Researcher: The target is coenzyme PQQ synthesis protein D (PqqD) from Cecembia lonarensis: MHKSIQKETMKVKAESVYRVQEERILFTELGDEGVIYDMGKNDYFSLNETYCSIFLKIRKGLGMAGIVQELVEEYAVDQATCEKEVRDVIQELMKRGFIHEVVA

The starting antibody Fv, numbered sequentially along each chain, is: VH: QVQLVESGGGVAQPGRSLRLSCAASGFMFIFSRLHWVRQAPGKGLEWVAGIKQKGNQKYYTDSVKGRFTISRDNSRSTLYLDINSLRAEDTAVYYCAREEYKGGISFIVLWGLGTLVTVSS VL: DIQVTQSPSSLSAFVGDRVTITCRASQGISKKLNWYQQKPGRAPKLLISSNNILQRGVPSRFTASGSGTHFTLTISSLQPEDFATYYCQQILNSPLQAFGGGTKVDIK

Backbone model:
């Protein structure tokens, strides 16, 4: 009972949604890569093509599930591994203050 | 288990061609830039080629341009190096390497064990 | 292309010695340089990334300093397990990369 209920509750939980900290950073796309200028720290952070792809998906309004779904479909890859690595990128972007989770 | 496994090495005559393969497992292959690094017997490390995540941008050291082709098959999690017009100086252990990108910094932690290419007549 | 040159190419030292290895870049690369250790028959092992980040499990006797074009790796008290070949690697223009020529550290 408990594990089944928690499993279904976790699946029903609202998709984590993120928002770019637009008032704090400037983003410049450089081909398939990008650069963030952090105005608060007067510092630059390079986004390689993976980080840039995920950042752009966040900026157009996709949440965790949507980002993973697009990547899995595009590349026919393992969903669990994709989710783990997407989460790692998102956690770093949040830690640096470039994005934040939207509280429902 | 996160790993890279090279294959396709062996003995070849000068002027011949050879394909090296690197099978990857345990990580999101499409999130990684990948590299070939070689080491001639008793010599230092030499970066040979690199490829971006989508496979559309490829980079080579000058001594192999026009002879070597790096490629990747993201659906099979496999990196390739096609070596044409083999020369004696191409004799080396060839390592497959995963570039990690964390904190805005690139580095290599994951290497294969290498595959030996010997070019002799 | 950014070349890196490494010196010395080899050195001999006693256990307990302080050892310094130098890497010079052909143009400024900020701190975008990594250090590797390689023992015979093994793939290289990352020691220090971005010329200041000590990797997990690497002893604190390994330190790196420098920025721009001049970089050093220092081993404060050489241990028996430190006898190896050391390489620097510039990472500014990844995926283009360059390794230094290596420094072999031998037992005296």
């Amino acid at each position: 009972m408990h594990k089944s209920i928690q499993k279904e509750t976790m699946k029903v939980k609202a998709e984590s949604v993120y928002r770019v900290q637009e008032e704090r950073i400037l983003f410049t796309e450089l081909g398939d890569e990008g650069v963030i200028y952090d105005m608060g720290k007067n510092d630059y952070f390079s986004l390689n093509e993976t980080y840039c792809s995920i950042f752009l998906k966040i900026r157009k309004g996709l949440g965790m599930a949507g980002i993973v779904q697009e990547l899995v479909e595009e590349y026919a890859v393992d969903q669990a591994t994709c989710e783990k690595e997407v989460r790692d990128v998102i956690q770093e972007l949040m830690k640096r203050g470039f994005i934040h989770e939207v509280v429902a | 288990q996160v790993q890279l496994v090279e294959s396709g090495g062996g003995v070849a005559q000068p002027g011949r061609s050879l394909r090296l393969s690197c099978a990857a497992s345990g990580f999101m292959f499409i999130f990684s830039r990948l590299h070939w690094v070689r080491q001639a017997p008793g010599k230092g490390l030499e970066w040979v080629a690199g490829i971006k995540q989508k496979g559309n941008q490829k980079y080579y050291t000058d001594s192999v341009k026009g002879r070597f082709t790096i490629s990747r098959d993201n659906s099979r999690s496999t990196l390739y190096l096609d070596i044409n017009s083999l020369r004696a100086e191409d004799t080396a252990v060839y390592y497959c390497a995963r570039e990690e990108y964390k904190g805005g910094i690139s580095f290599i932690v994951l290497w294969g064990l290498g595959t030996l290419v010997t070019v002799s007549s | 292309d950014i070349q890196v040159t490494q010196s010395p190419s080899s050195l001999s030292a006693f256990v307990g010695d302080r050892v310094t290895i130098t890497c010079r870049a052909s143009q400024g690369i900020s701190k975008k340089l990594n250090w590797y250790q390689q023992k015979p028959g093994r793939a290289p092992k990352l020691l220090i990334s971005s010329n200041n980040i000590l990797q997990r499990g690497v002893p604190s006797r390994f330190t790196a300093s420098g920025s721009g074009t001049h970089f050093t790796l220092t081993i404060s008290s050489l241990q028996p397990e430190d006898f190896a070949t050391y390489y620097c690697q510039q990472i500014l223009n990844s995926p283009l990369q360059a390794f230094g020529g290596g420094t072999k550290v031998d037992i005296k």

Modeller: All structures and binding effects here are computed predictions, not laboratory measurements.

Researcher: What do isoleucine in place of VH Phe27 and proline in place of VH Lys52 do to the strength of the complex?

Modeller: They greatly weaken it in the prediction, leaving no reliable binding pose. VH Phe27 only grazes the target, whereas VH Lys52, in CDR-H2, forms salt bridges with target Asp32 and Glu33. Proline removes that charge and may distort the loop.

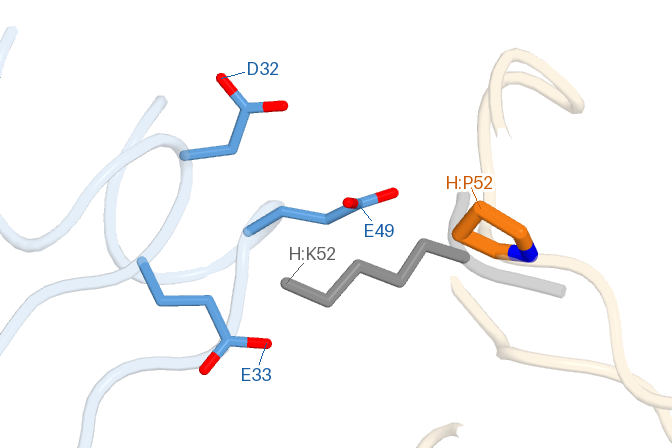
Proline in place of VH Lys52, with the old side chain gray, the new one orange, and target Asp32, Glu33 and Glu49 blue. Only one of the repeated predictions is pictured each time, with dashes for its possible hydrogen bonds; the text follows the consensus of the predictions, so the two can differ.

Researcher: Given leucine in place of VH Met28 and proline in place of VH Gly104, would the binder hold on more firmly?

Modeller: No, less firmly, as modelled. In CDR-H1, VH Met28 lies against target Val77, Thr81, Cys82 and Glu85; leucine reaches only Glu85 and Asp88 and loses a backbone hydrogen bond. The proline adds little contact, and the pose shifts.

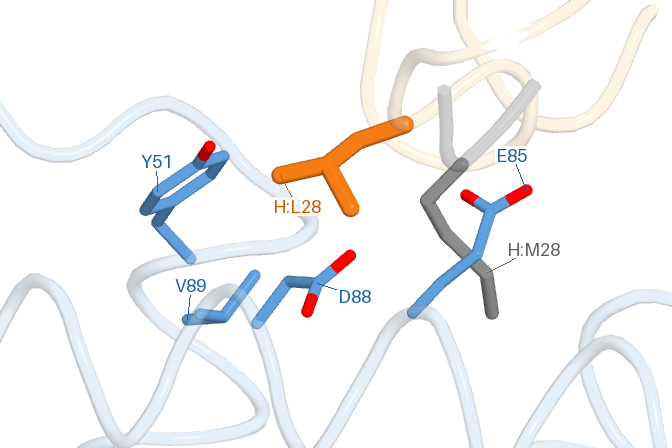
Leucine in place of VH Met28 near target Glu85 and Asp88, with the old binder overlaid on the new pose.

Researcher: Is the variant with arginine in place of VH Ile30 and lysine in place of VH Arg33 a stronger or weaker binder?

Modeller: Far weaker by prediction, with no dependable pose. VH Ile30 normally touches target Tyr75, while VH Arg33 bridges target Glu33 and Glu49. Lysine keeps the charge but may not span both acids, though either mutation could be responsible.

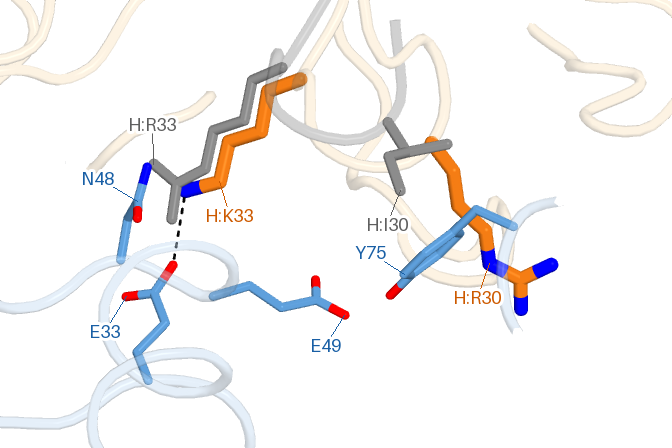
Arginine in place of VH Ile30 and lysine in place of VH Arg33, with target Glu33, Glu49 and Tyr75.

Researcher: With leucine in place of both VH Phe27 and VH Gly103, is binding tightened or loosened?

Modeller: Seemingly neither, in the model, so the starting sequence remains the working design. VH Leu27 stays peripheral. VH Leu103, in CDR-H3, keeps the backbone hydrogen bond to target Glu92 and adds packing against Phe45, Tyr51, Leu93 and Phe98. The contacts don't explain why this brings no gain.

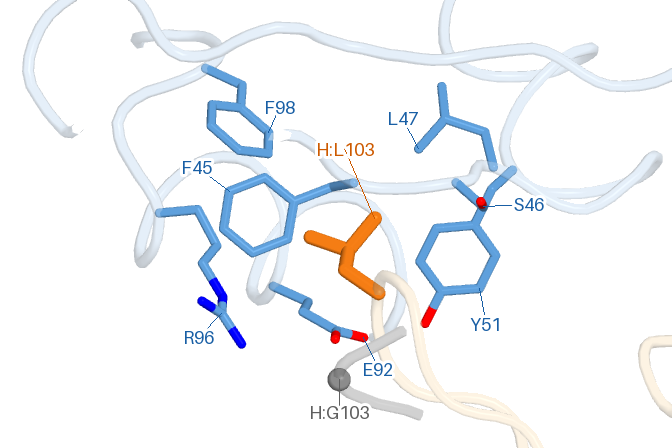
Leucine in place of VH Gly103, with target Phe45, Tyr51, Glu92 and Phe98.

Researcher: Does the variant with asparagine in place of VH Arg33 and glycine in place of VH Lys102 bind more tightly?

Modeller: No; predicted binding is weaker. Neither new residue makes steady contact, and the binder shifts. VH Lys102 has little contact to lose, so the missing salt bridges to target Glu33 and Glu49 are the likelier cause.

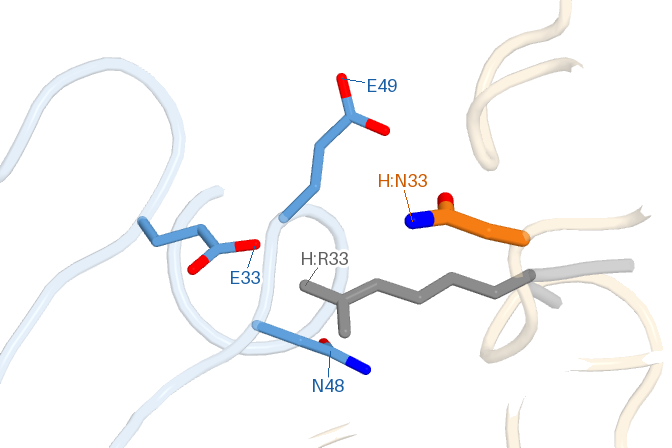
Asparagine in place of VH Arg33, with target Glu33, Asn48 and Glu49.

Researcher: What do asparagine in place of VH Phe31 and histidine in place of VH Lys102 do to the complex?

Modeller: Nothing notable to its predicted strength, and neither is kept. Asparagine gives up the ring's hydrophobic contacts with target Ile54, Leu71 and Val86, and histidine makes no lasting contact. New backbone hydrogen bonds from VH residues 29 to 31 to target Glu85 may compensate.

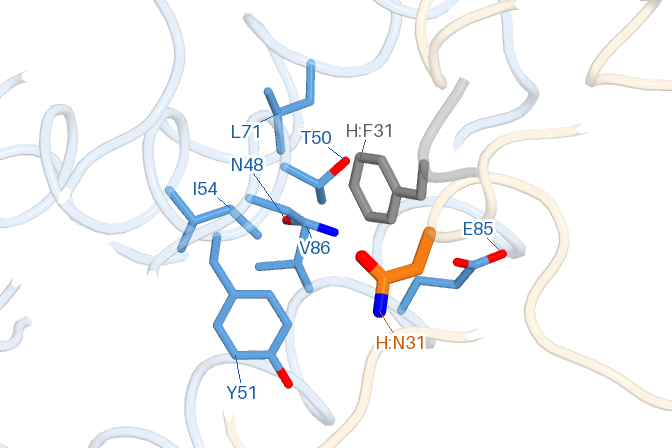
Asparagine in place of VH Phe31, with target Thr50, Tyr51, Leu71 and Glu85.

Researcher: Would lysine in place of VH Gln53 and arginine in place of VH Gln57 give a firmer hold?

Modeller: No, a much less firm one is predicted. VH Lys53 keeps a hydrogen bond to target Thr50 and adds one to Asn48, while VH Arg57 finds no partner. However, CDR-H1 loses a backbone bond to target Glu85 and packing against Leu71 and Val86, which may outweigh the additions.

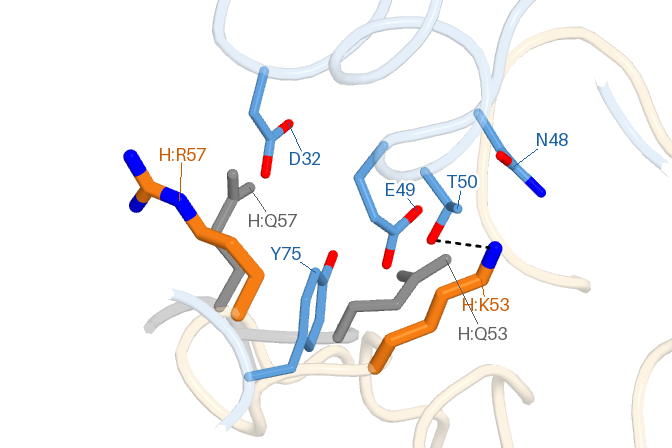
Lysine in place of VH Gln53 and arginine in place of VH Gln57, with target Asp32, Asn48 and Thr50.

Researcher: Is the binder stronger or weaker with histidine in place of VH Arg33 and alanine in place of VH Gly104?

Modeller: Much weaker, as computed, and it cannot be placed confidently. Histidine is shorter than arginine and mostly neutral, so it probably cannot sustain the bridges to target Glu33 and Glu49. The alanine's share is unresolved.

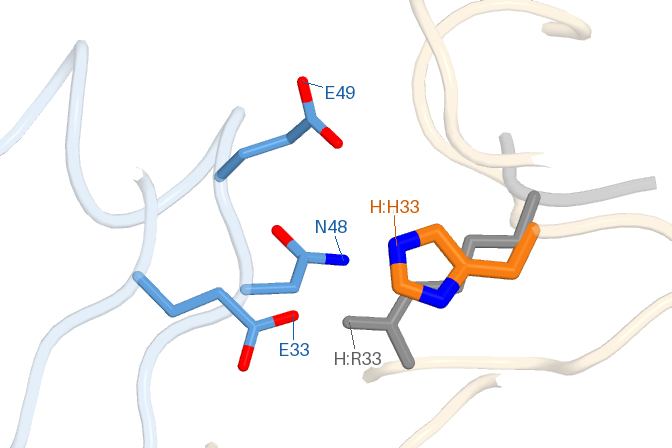
Histidine in place of VH Arg33, with target Glu33, Asn48 and Glu49.

Researcher: With asparagine in place of VH Lys52 and tyrosine in place of VH Lys102, does binding tighten or loosen?

Modeller: It loosens sharply, by the look of the prediction, and no trustworthy pose emerges. Neutral asparagine cannot form salt bridges with target Asp32 and Glu33, again suggesting that this acidic patch needs a positive partner.

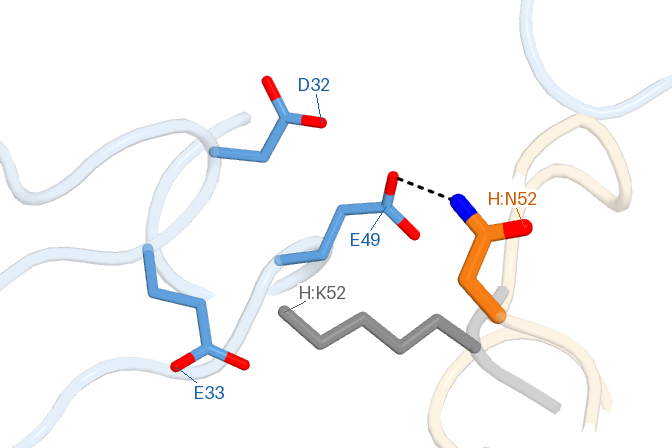
Asparagine in place of VH Lys52, with target Asp32, Glu33 and Glu49.

Researcher: Does the variant with valine in place of VH Met28 and phenylalanine in place of VH Gly104 bind more tightly?

Modeller: Yes, it is predicted to, and it becomes the working design. Valine keeps most of methionine's contacts, except target Val77. Where glycine hardly reaches the surface, phenylalanine settles against target Phe45, Leu47, Tyr51, Arg96 and Phe98. Covering this largely hydrophobic patch plausibly helps, though the two mutations are not separated.

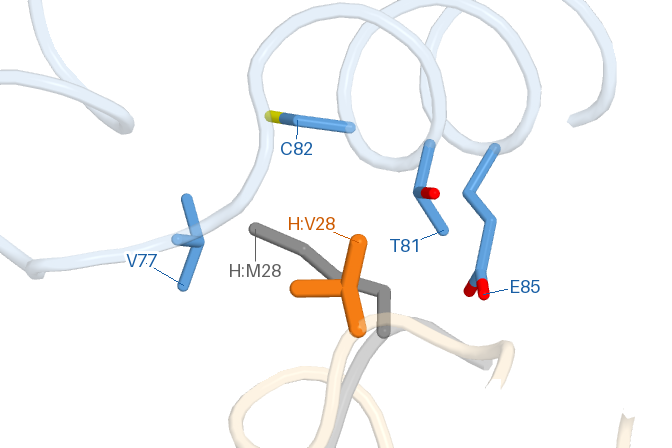
Valine in place of VH Met28, with target Val77, Thr81, Cys82 and Glu85.

Researcher: What do tyrosine in place of VH Arg98 and alanine in place of VH Gly103 do to this complex?

Modeller: They weaken it greatly, in the model. Tyrosine forfeits the salt bridge to target Glu85, and VH Val28 loses its backbone bond to that acid. Alanine's backbone bonds to target Arg96 instead of Glu92. Both disruptions may matter.

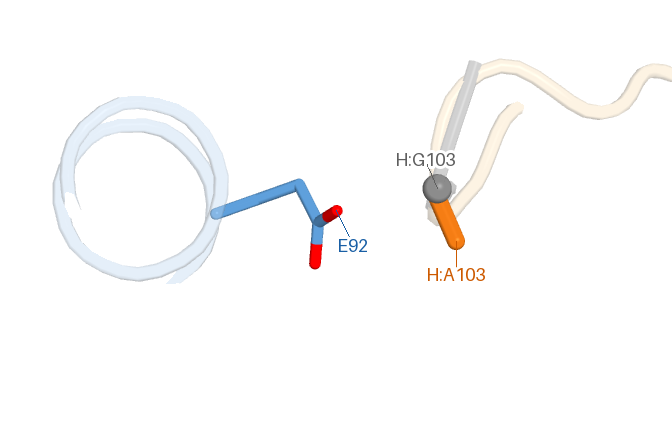
Alanine in place of VH Gly103, with target Glu92.

Researcher: Would the binder grip more firmly with tyrosine in place of VH Arg33 and alanine in place of VH Gln57?

Modeller: No, less firmly, by prediction. Tyrosine hydrogen-bonds to target Glu33 and the backbone of Glu49, but these neutral contacts seem a poor substitute for salt bridges. Alanine, like glutamine, only brushes target Asp32.

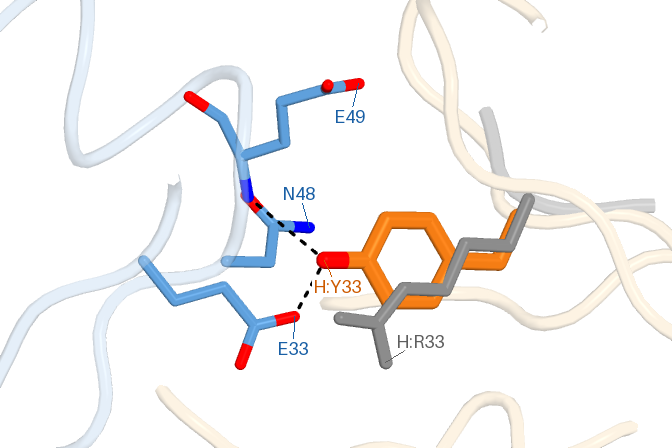
Tyrosine in place of VH Arg33, with target Glu33, Asn48 and Glu49.

Researcher: Is the variant with isoleucine in place of VH Arg33 and histidine in place of VH Phe104 stronger or weaker than the working design?

Modeller: Far weaker, as modelled. Isoleucine loses the salt bridges. The more polar histidine touches target Phe45 and bonds to the backbone of Ser46, but leaves Leu47, Tyr51, Arg96 and Phe98.

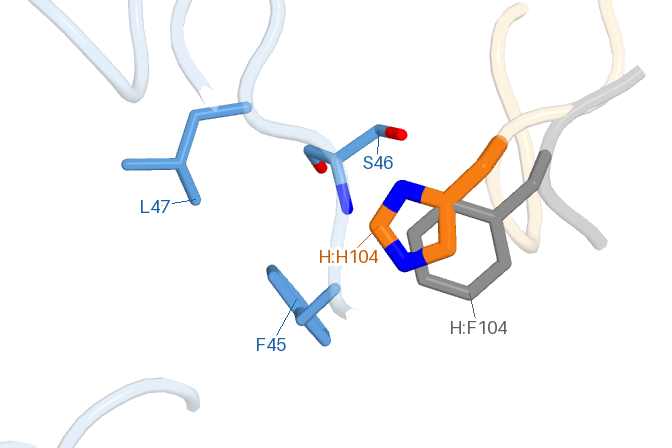
Histidine in place of VH Phe104 near target Phe45, Ser46 and Leu47, with the old binder overlaid on the new pose.

Researcher: With methionine in place of VH Tyr101 and aspartate in place of VH Gly103, is binding tightened or loosened?

Modeller: Tightened, by the look of the model, and both carry forward. Methionine trades tyrosine's hydrogen bond to the target Ser46 backbone for packing against Leu47, retaining Asn48 and Tyr51. Aspartate preserves the backbone bond to target Glu92 and adds a salt bridge to Arg96, a charge match that may contribute.

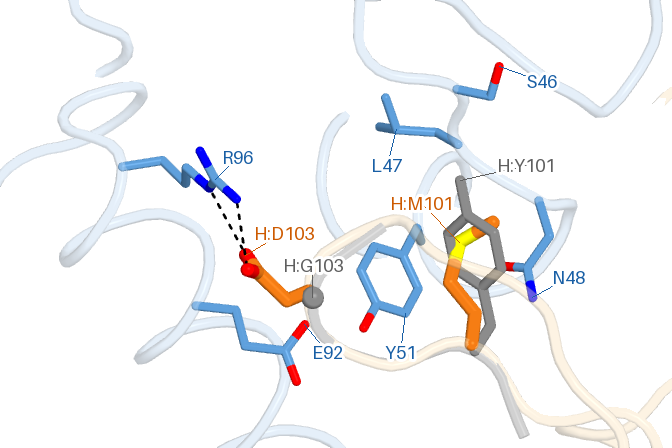
Methionine in place of VH Tyr101 and aspartate in place of VH Gly103, with target Leu47, Tyr51, Glu92 and Arg96.

Researcher: Does the variant with tyrosine in place of both VH Ser32 and VH Gln53 bind more tightly than the working design?

Modeller: Yes, predicted binding is tighter, and both are kept. Unlike the short serine, VH Tyr32 reaches target Glu85, packing against it and hydrogen-bonding to it. VH Tyr53 stays against target Glu49 but drops glutamine's bond to Thr50, which the VH Phe31 backbone now engages.

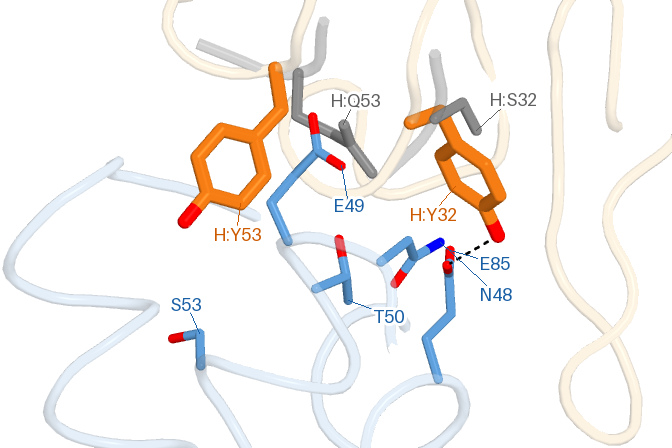
Tyrosine in place of both VH Ser32 and VH Gln53, with target Glu49, Thr50 and Glu85.

Researcher: What do tyrosine in place of VH Val28 and valine in place of VH Phe104 do to binding strength?

Modeller: They are predicted to weaken it severely, leaving the pose uncertain. Valine may be too small to span the patch from target Phe45 to Phe98, and tyrosine may crowd the site near target Thr81 and Cys82.

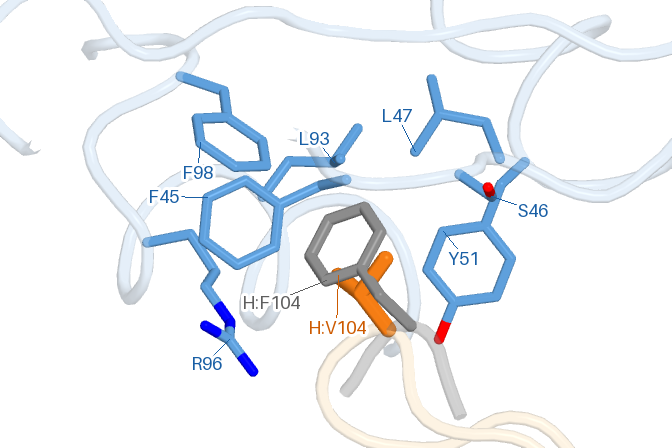
Valine in place of VH Phe104, with target Phe45, Leu47, Tyr51 and Phe98.

Researcher: Would valine in place of VH Gly26 and threonine in place of VH Asp103 make the hold firmer?

Modeller: No, far less firm, as computed. Valine, like glycine, merely skims target Thr81. Threonine bonds through its backbone to target Tyr51 but loses the Glu92 bond and Arg96 bridge. VH Phe104 also slips off target Phe45 and Leu93, suggesting that its neighbor helps position it.

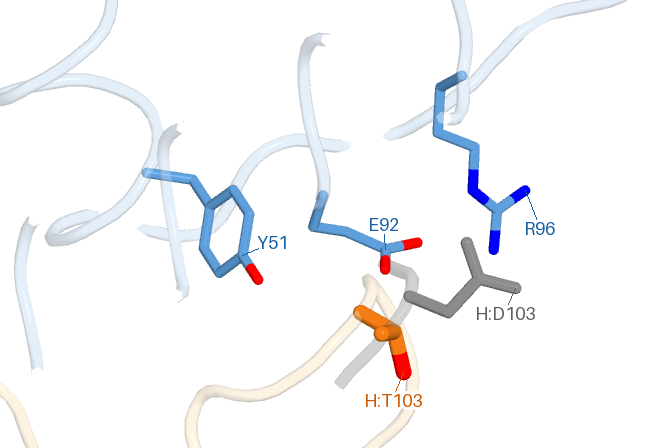
Threonine in place of VH Asp103, with target Tyr51, Glu92 and Arg96.

Researcher: Is the binder stronger or weaker with alanine in place of VH Val28 and glycine in place of VH Arg33?

Modeller: Weaker, by prediction. The small alanine loses target Val77, Thr81 and Cys82, keeping only packing against Glu85. Glycine offers nothing to target Glu33 or Glu49, and VH Lys52 loses its bridge to target Asp32.

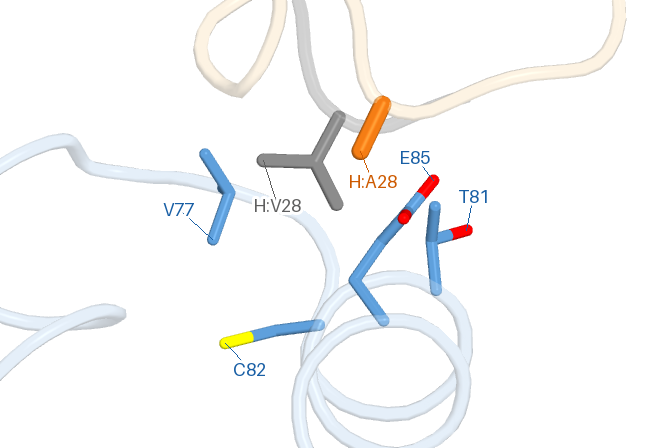
Alanine in place of VH Val28, with target Val77, Thr81, Cys82 and Glu85.

Researcher: Which design is best overall?

Modeller: The one carrying VH Val28, Tyr32, Tyr53, Met101, Asp103 and Phe104, with VL unchanged. It has a confidently modelled interface and is predicted to bind far better than the start: VH: QVQLVESGGGVAQPGRSLRLSCAASGFVFIFYRLHWVRQAPGKGLEWVAGIKYKGNQKYYTDSVKGRFTISRDNSRSTLYLDINSLRAEDTAVYYCAREEMKDFISFIVLWGLGTLVTVSS VL: DIQVTQSPSSLSAFVGDRVTITCRASQGISKKLNWYQQKPGRAPKLLISSNNILQRGVPSRFTASGSGTHFTLTISSLQPEDFATYYCQQILNSPLQAFGGGTKVDIK

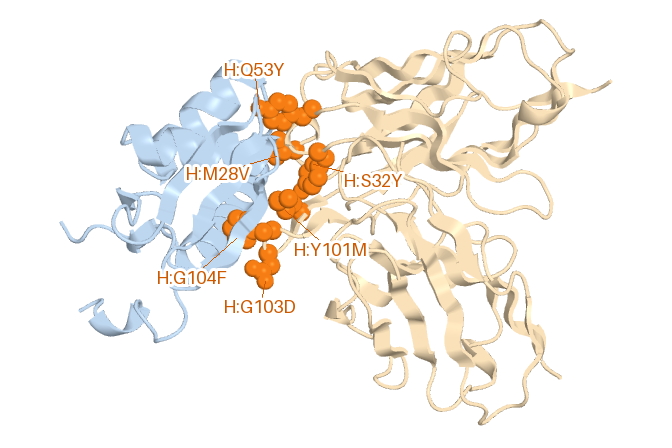
The whole final complex, with the target pale blue, the binder pale orange and the mutated side chains as orange spheres.

Researcher: What does this target want from a binder?

Modeller: The predictions favor matched charges: VH Arg33 and Lys52 facing target Asp32, Glu33 and Glu49, VH Asp103 facing target Arg96, and probably VH Arg98, although its early bridge to target Glu85 is not evident in the final interface. They also favor a large hydrophobic ring at VH 104 against target Phe45, Leu47, Tyr51 and Phe98, with methionine nearby at VH 101. Valine at VH 28 and a hydrogen-bonding tyrosine at VH 32 suit the helix around target Glu85, and tyrosine at VH 53 fits against target Glu49. VH Phe31 packs broadly but appears replaceable.

They disfavor replacing VH Arg33, even with lysine, removing the charge at VH 52, 98 or 103, or putting a smaller or more polar residue in place of VH Phe104. Because the mutations come in pairs, each single-position preference remains an inference.